Designing a Minibinder for a Sigma-70 Region 2 Domain Protein

The surface covered by the binder is a group of neighboring helices, with exposed hydrophobic side chains bordered by polar and charged ones. It belongs to an RNA polymerase sigma-70 region 2 domain-containing protein from unclassified Acidobacteriota, and the sequence used may represent just one domain. The binder has 66 residues and meets it with two helices.

Target sequence: MSTPLYKARPDPELVAMCLTGDATAWETLVRRYRRFIYSIPVKFGLQPQDAADIFQTVCVKWIEHLHELRDERKLKPWLFTTTTRQCLTLGLAKQREVGATDEQFEELFGPANDLDEMKISVERQQAIRDSVERLPARCRSLIEMLYLDGSFRTYQEISQIVGMPAASVGPNRARCLEKLKKILQKRGLE

Starting binder sequence: NLYDEFKSEFKSFVKKVLKAIKDLEESDDLSDEEKKIKKKGYKALLKVFYNMFEEYKKRYFEEEEQ

Modelled complex:
Amino acid sequence: MSTPLYKARPDPELVAMCLTGDATAWETLVRRYRRFIYSIPVKFGLQPQDAADIFQTVCVKWIEHLHELRDERKLKPWLFTTTTRQCLTLGLAKQREVGATDEQFEELFGPANDLDEMKISVERQQAIRDSVERLPARCRSLIEMLYLDGSFRTYQEISQIVGMPAASVGPNRARCLEKLKKILQKRGLE
Amino acid sequence: NLYDEFKSEFKSFVKKVLKAIKDLEESDDLSDEEKKIKKKGYKALLKVFYNMFEEYKKRYFEEEEQ
Repeated sequence: MSTPLYKARPDPELVAMCLTGDATAWETLVRRYRRFIYSIPVKFGLQPQDAADIFQTVCVKWIEHLHELRDERKLKPWLFTTTTRQCLTLGLAKQREVGATDEQFEELFGPANDLDEMKISVERQQAIRDSVERLPARCRSLIEMLYLDGSFRTYQEISQIVGMPAASVGPNRARCLEKLKKILQKRGLE
Repeated sequence: NLYDEFKSEFKSFVKKVLKAIKDLEESDDLSDEEKKIKKKGYKALLKVFYNMFEEYKKRYFEEEEQ
């Protein structure tokens, strides 16, 4: 289990500590990036067991390439690229639709088409995950159910879980996405 | 059930790590020092997954208690 001191350390420091065999530094990094790594196979529509296998494979490859990843700018893009490559290898025949297209969601989470856009997209995706955690609890639940947990719940089902009228789900989604956009703008990544 | 699925996932991960350690020990491309460092990393990763599994187990059984 990571400690408060370890959780505050930047990635380059944690990577250097991992290179000495520090298990707590490894735990801190894995927990820091777990949701980010898992989010990618979810977007490919992969089943939970496939997502778990990909996550495990990425962690093994992470150790293999750790010495190349000391640079803060290299770790997140490497994780995205490596995870995406594993998803593509497995998921080409298993591709699933992401939920219904929403213009606000696509502006924030849309896929990248080249390497430079992939690097920017990785940083944006991590910032989006961190920013979702900063949303009010109802907004966080709504955004997670609509876009992040891989479920295909109807607005009726979501309304019952979140505790709002079904007719309010759409307007609240729009407000929550606007709040998320403002949080992202404060981080300088939109 | 979800607990059995996570237990199976942990066992699969242990197999992946043991294979990675075996491949590492058989490698001619790495110095003994490099092998030692990477082996510590694999062992640390096993501990991380074990701790995450134990946390899930605690939450799972706590949610079932009255």

Each round makes one or more swaps in the parent sequence, meaning the best design so far, and is compared with it. All structures, and all judgments of whether binding rises, falls or holds steady, come from computation rather than experiment.

Round 1. The binder receives leucine in place of Phe13, aspartate in place of Asn51 and phenylalanine in place of Met52. In the parent, Phe13 rests against target Gln56, Met52 lies on Arg34, and Asn51 grazes Met1, Glu27 and Arg31. The combination is predicted to impair binding severely and is discarded. No reliable pose emerges. A smaller residue at 13 might leave a gap, and Asp51 might repel target Glu27, but the individual effects cannot be separated.

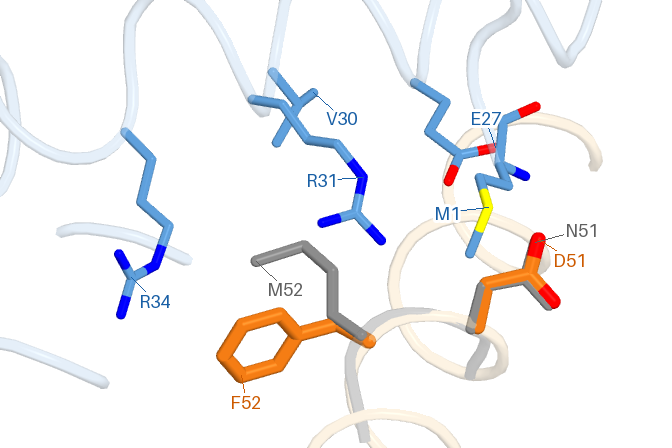
Phe52 and Asp51 laid onto the parent's pose near target Glu27, Arg31 and Arg34, with old side chains gray, new ones orange and target residues blue. Here and below, any dashes link polar atoms that lie close in one sampled model; the discussion ignores those that don't recur across predictions.

Round 2. Aspartate goes in place of binder Glu9, a first-helix residue that touches target Ala52 and makes a backbone hydrogen bond to Gln56. Predicted affinity is essentially unchanged, so the parent stays. Asp9 keeps these contacts and adds a hydrogen bond to Gln49, while binder Val48 loses touch with target Trp26. The small gains and losses may cancel.

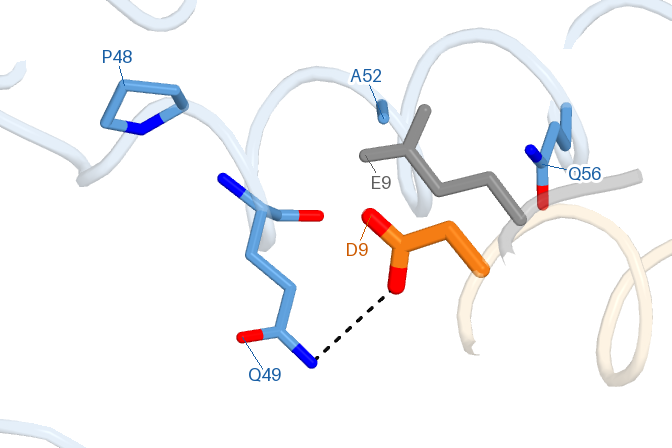
Aspartate in place of Glu9, with target Gln49, Ala52 and Gln56.

Round 3. The same site takes phenylalanine in place of Glu9, setting an aromatic ring beside target Ala52 and Gln56. The swap is computed to be neutral and is not kept. Phe9 leans on both residues, and the backbone hydrogen bond persists. That bond does not need a particular side chain, which may explain the tolerance.

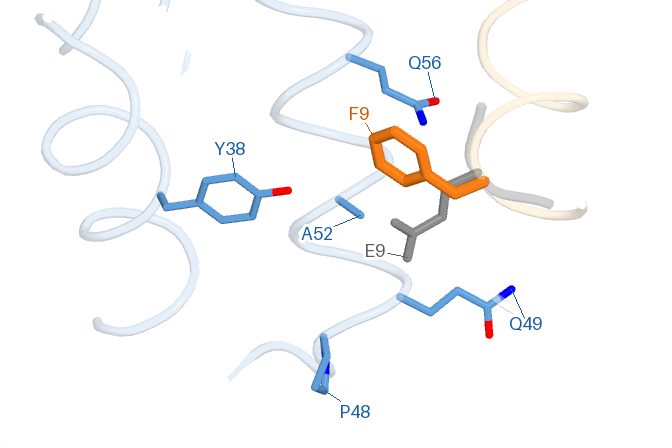
Phenylalanine in place of Glu9, with target Ala52 and Gln56.

Round 4. Tyrosine is put in place of binder Lys16, which forms a salt bridge with target Asp53. The variant is a poorer predicted binder and is dropped. Its pose is too uncertain for contacts to be assigned, but an uncharged tyrosine cannot make the salt bridge, a likely cause of the decline.

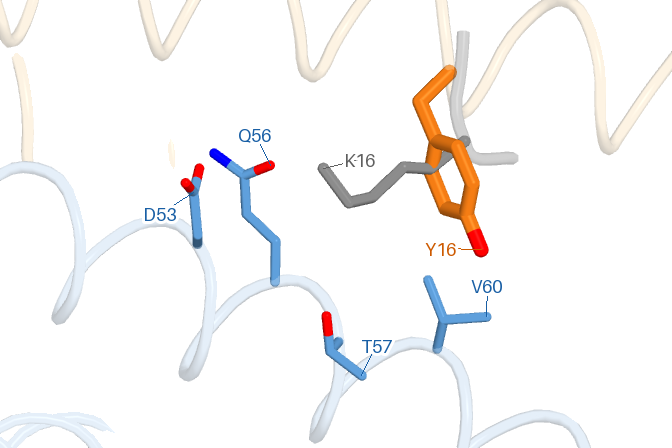
Tyrosine in place of Lys16, with target Asp53, Gln56 and Thr57.

Round 5. The binder takes threonine in place of Glu9, aspartate in place of Leu45 and tyrosine in place of Phe49. Glu9 borders target Ala52 and Gln56. On the second helix, Leu45 covers target Cys59 and Ile63, and Phe49 fits against Phe55, Gln56 and Cys59. These swaps are expected to hurt, and the parent stands. The model finds no dependable placement. Burying a charge and a hydroxyl on a largely nonpolar patch is probably costly, though no single swap can be blamed.

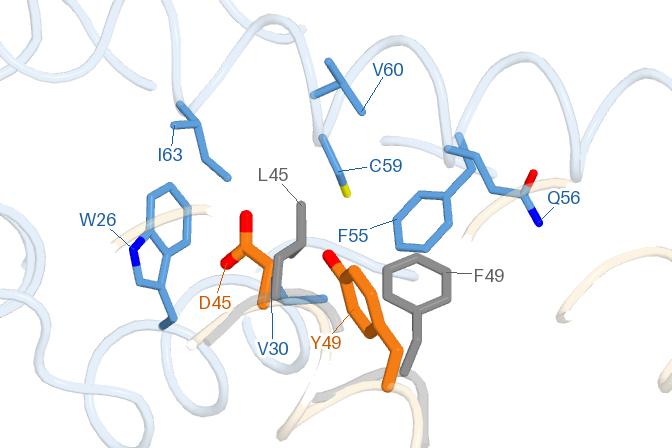
Tyr49 and Asp45 laid onto the parent's pose, with target Trp26, Phe55, Cys59 and Ile63.

Round 6. Arginine stands in place of binder Lys38, which hydrogen bonds to the backbone of target Glu64. Predicted affinity increases, and this variant becomes the parent sequence. Arg38 lies against Ile63 and Glu64 without the former hydrogen bond. Its broad, flat guanidinium group probably covers more surface while keeping a positive charge near the glutamate.

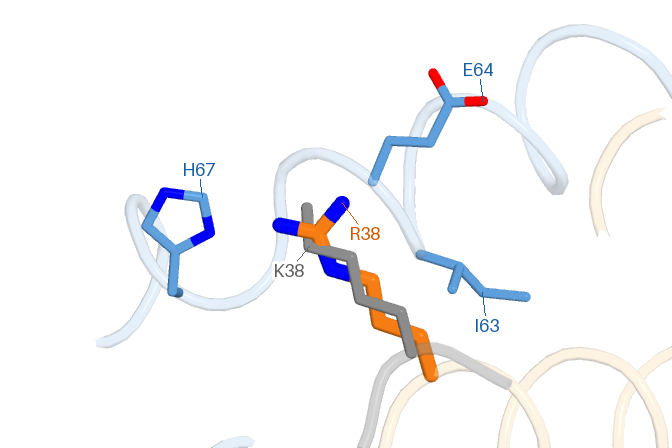
Arginine in place of Lys38, with target Ile63, Glu64 and His67.

Round 7. Asparagine is tried in place of binder Glu9, which in the present parent touches target Gln49 and keeps its backbone bond to Gln56. The swap is predicted to improve binding and is carried forward. Asn9 retains only the backbone bond. Elsewhere, binder Leu2 reaches target Tyr155, and binder Phe6 and Met52 meet Phe152. Those contacts may contribute, but the local ones do not explain why asparagine does better than aspartate or phenylalanine did.

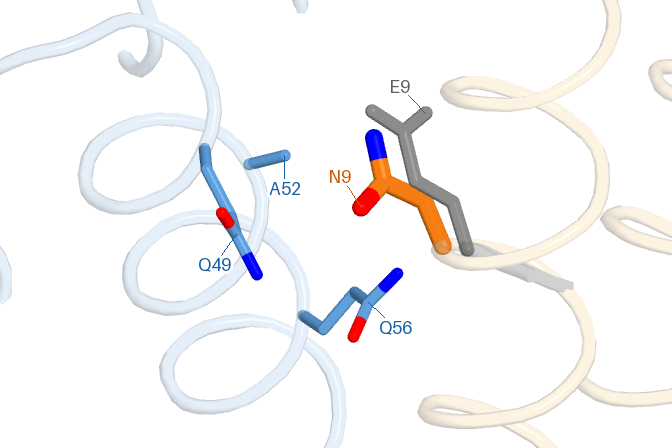
Asparagine in place of Glu9, with the old binder laid onto the new pose beside target Gln49, Ala52 and Gln56.

Round 8. Arginine goes in place of Ile37, a residue of the binder's second helix that only brushes target Leu19. The result is a better predicted binder and the new parent. Arg37 extends along Leu19 and His67 and hydrogen bonds to His67 and the backbone of Ile63, although binder Met52 parts from target Phe152. Arginine appears suited to this mixed surface, with a hydrocarbon stem for packing and a polar tip that reaches farther than isoleucine can.

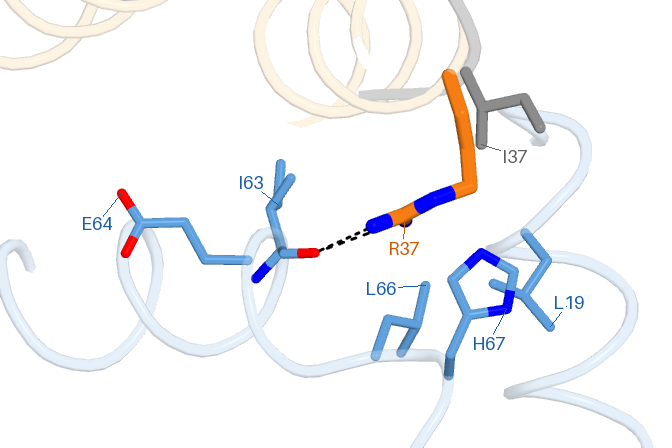
Arginine in place of Ile37, with target Leu19, Ile63 and His67.

Round 9. The binder gets isoleucine in place of Phe6, valine in place of Leu30 and phenylalanine in place of Met52. Phe6 touches target Phe152, the loop residue Leu30 has no lasting target contact, and Met52 now only skims Val30, Arg31 and Arg34. The set is computed to be favorable, and all three swaps join the parent sequence. Phe52 settles against target Val30, Arg31 and Arg34, while binder Ile6 and Val30 make no consistent contact. A ring lying on valine and arginine stems is a plausible source of the gain. However, Phe52 is never tested alone, and it also appears in the unfavorable combination of round 1.

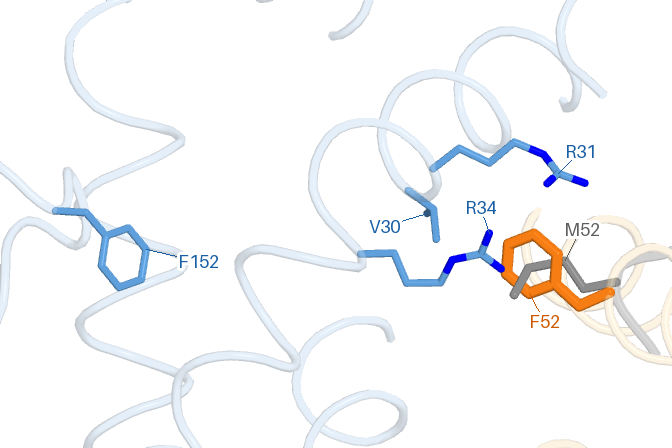
Phenylalanine in place of Met52, with target Val30, Arg31, Arg34 and Phe152.

Round 10. Glutamate is put in place of binder Tyr42, which rests on target Ile63. Predicted affinity decreases sharply, and the swap is rejected. Glu42 still touches Ile63, but binder Glu34 and Arg37 both lose their hold on target His67. A carboxylate is probably a poor substitute for a ring on this nonpolar spot, especially with target Glu64 nearby.

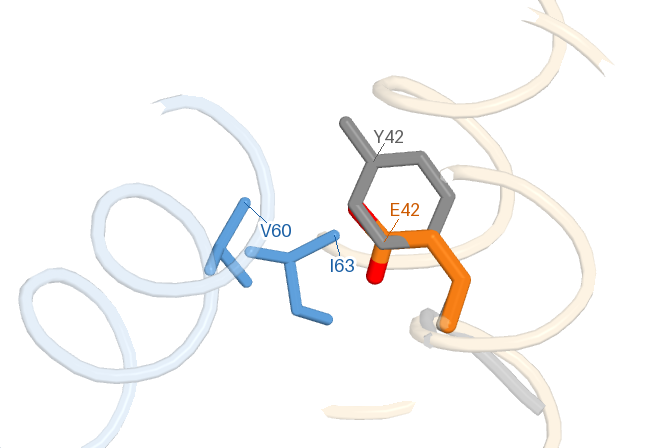
Glutamate in place of Tyr42, with the old binder laid onto the new pose beside target Val60 and Ile63.

Round 11. Asparagine goes in place of binder Ser12, which lightly touches target Gln56. Predicted binding holds level, and the parent is retained. Asn12 makes only glancing contact with Gln49 and Gln56, and binder Lys16 gains a hydrogen bond to Thr57. Position 12 seems too peripheral for this modest change to matter.

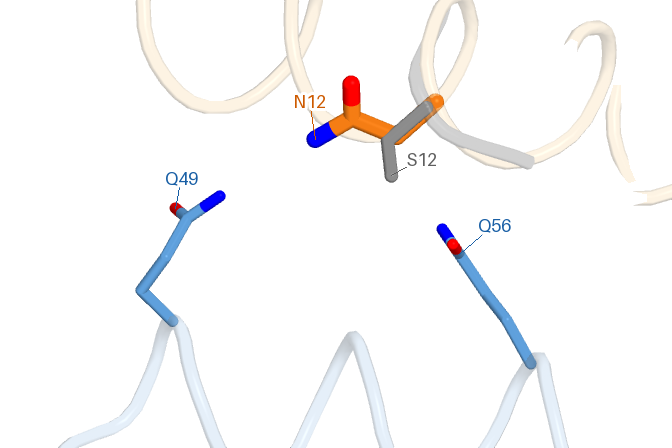
Asparagine in place of Ser12, with the old binder laid onto the new pose beside target Gln49 and Gln56.

Round 12. The binder takes aspartate in place of Lys11, asparagine in place of Ser27 and lysine in place of Arg59. None of the old residues engages the target steadily. The group is expected neither to help nor to hurt and is left out. The new side chains also stay clear of the interface, which probably accounts for the result.

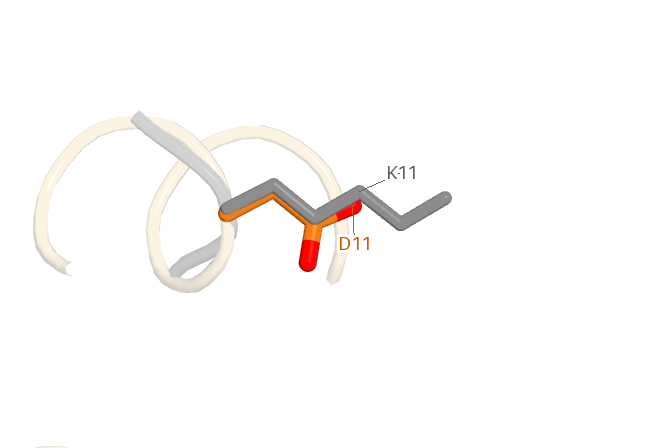
Aspartate in place of Lys11, with no target residue close enough to be drawn.

Round 13. Aspartate in place of binder Lys11, which lies away from the target, is now tested alone. The variant is a comparable predicted binder, and the parent remains. Asp11 likewise finds no partner. This argues against a large effect at position 11 being masked by the other swaps in round 12.

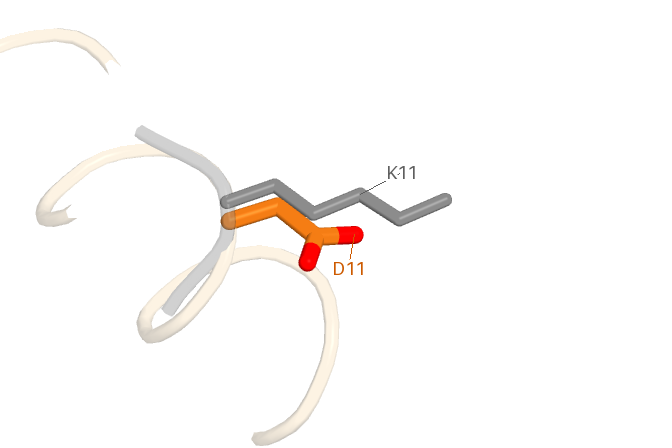
The lone swap of aspartate in place of Lys11, with no target residue in drawing range.

Round 14. Lysine is put in place of binder Glu34, which hydrogen bonds to target His67. This charge reversal is computed to be unfavorable and is set aside. Lys34 has no stable target contact, and Arg37 loses its links to His67 and the Ile63 backbone, although binder Tyr42 gains a hydrogen bond to Glu64. Glu34 may help position Arg37, one helical turn away, whereas lysine would repel it.

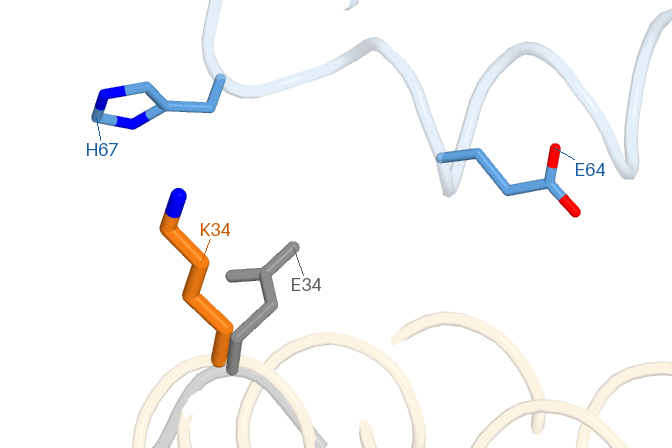
Lysine in place of Glu34, with target Glu64 and His67.

Round 15. Tryptophan goes in place of binder Tyr42, the ring on target Ile63. Predicted affinity stays about the same, so tyrosine is kept. Trp42 spreads over Val60, Ile63 and Glu64 and hydrogen bonds to the Val60 backbone, while binder Val48 loses contact with target Val30. Taken with round 10, this suggests that the site suits an aromatic ring but does not reward extra size.

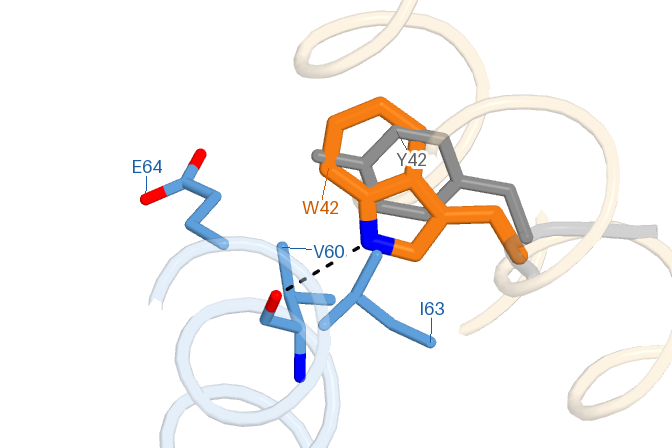
Tryptophan in place of Tyr42, with the old binder laid onto the new pose beside target Val60, Ile63 and Glu64.

The best design overall is that of round 9, carrying Ile6, Asn9, Val30, Arg37, Arg38 and Phe52. It is a far better predicted binder than the starting design, and its interface is modelled with confidence.

Final binder sequence: NLYDEIKSNFKSFVKKVLKAIKDLEESDDVSDEEKKRRKKGYKALLKVFYNFFEEYKKRYFEEEEQ

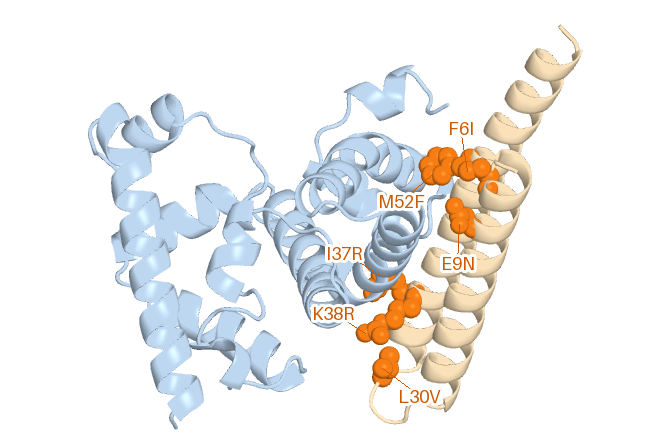
The final complex, with the target pale blue, the binder pale orange and the side chains that differ from the start as orange spheres.

The predictions favor a nonpolar center on the binder's second helix. Ala44, Leu45, Val48 and Phe49 together cover target Ala23, Trp26, Val30, Phe55, Cys59 and Ile63. Beside them, position 42 suits an aromatic ring on Ile63, and phenylalanine at 52 fits against Val30, Arg31 and Arg34, though its own contribution is uncertain.

Around that center, the models favor long, polar side chains: binder Arg37 and Glu34 at target His67, Arg38 beside Glu64, and Lys16 paired with Asp53. Binder Asn9 and Phe13 meet target Gln56, while Asn51 bonds to Glu27 and Glu55 pairs with Arg31. The predictions argue against glutamate at 42, lysine at 34, tyrosine at 16 and, less certainly, added polarity at 45 and 49. The swaps tried at 11, 12, 27 and 59 offer no predicted gain.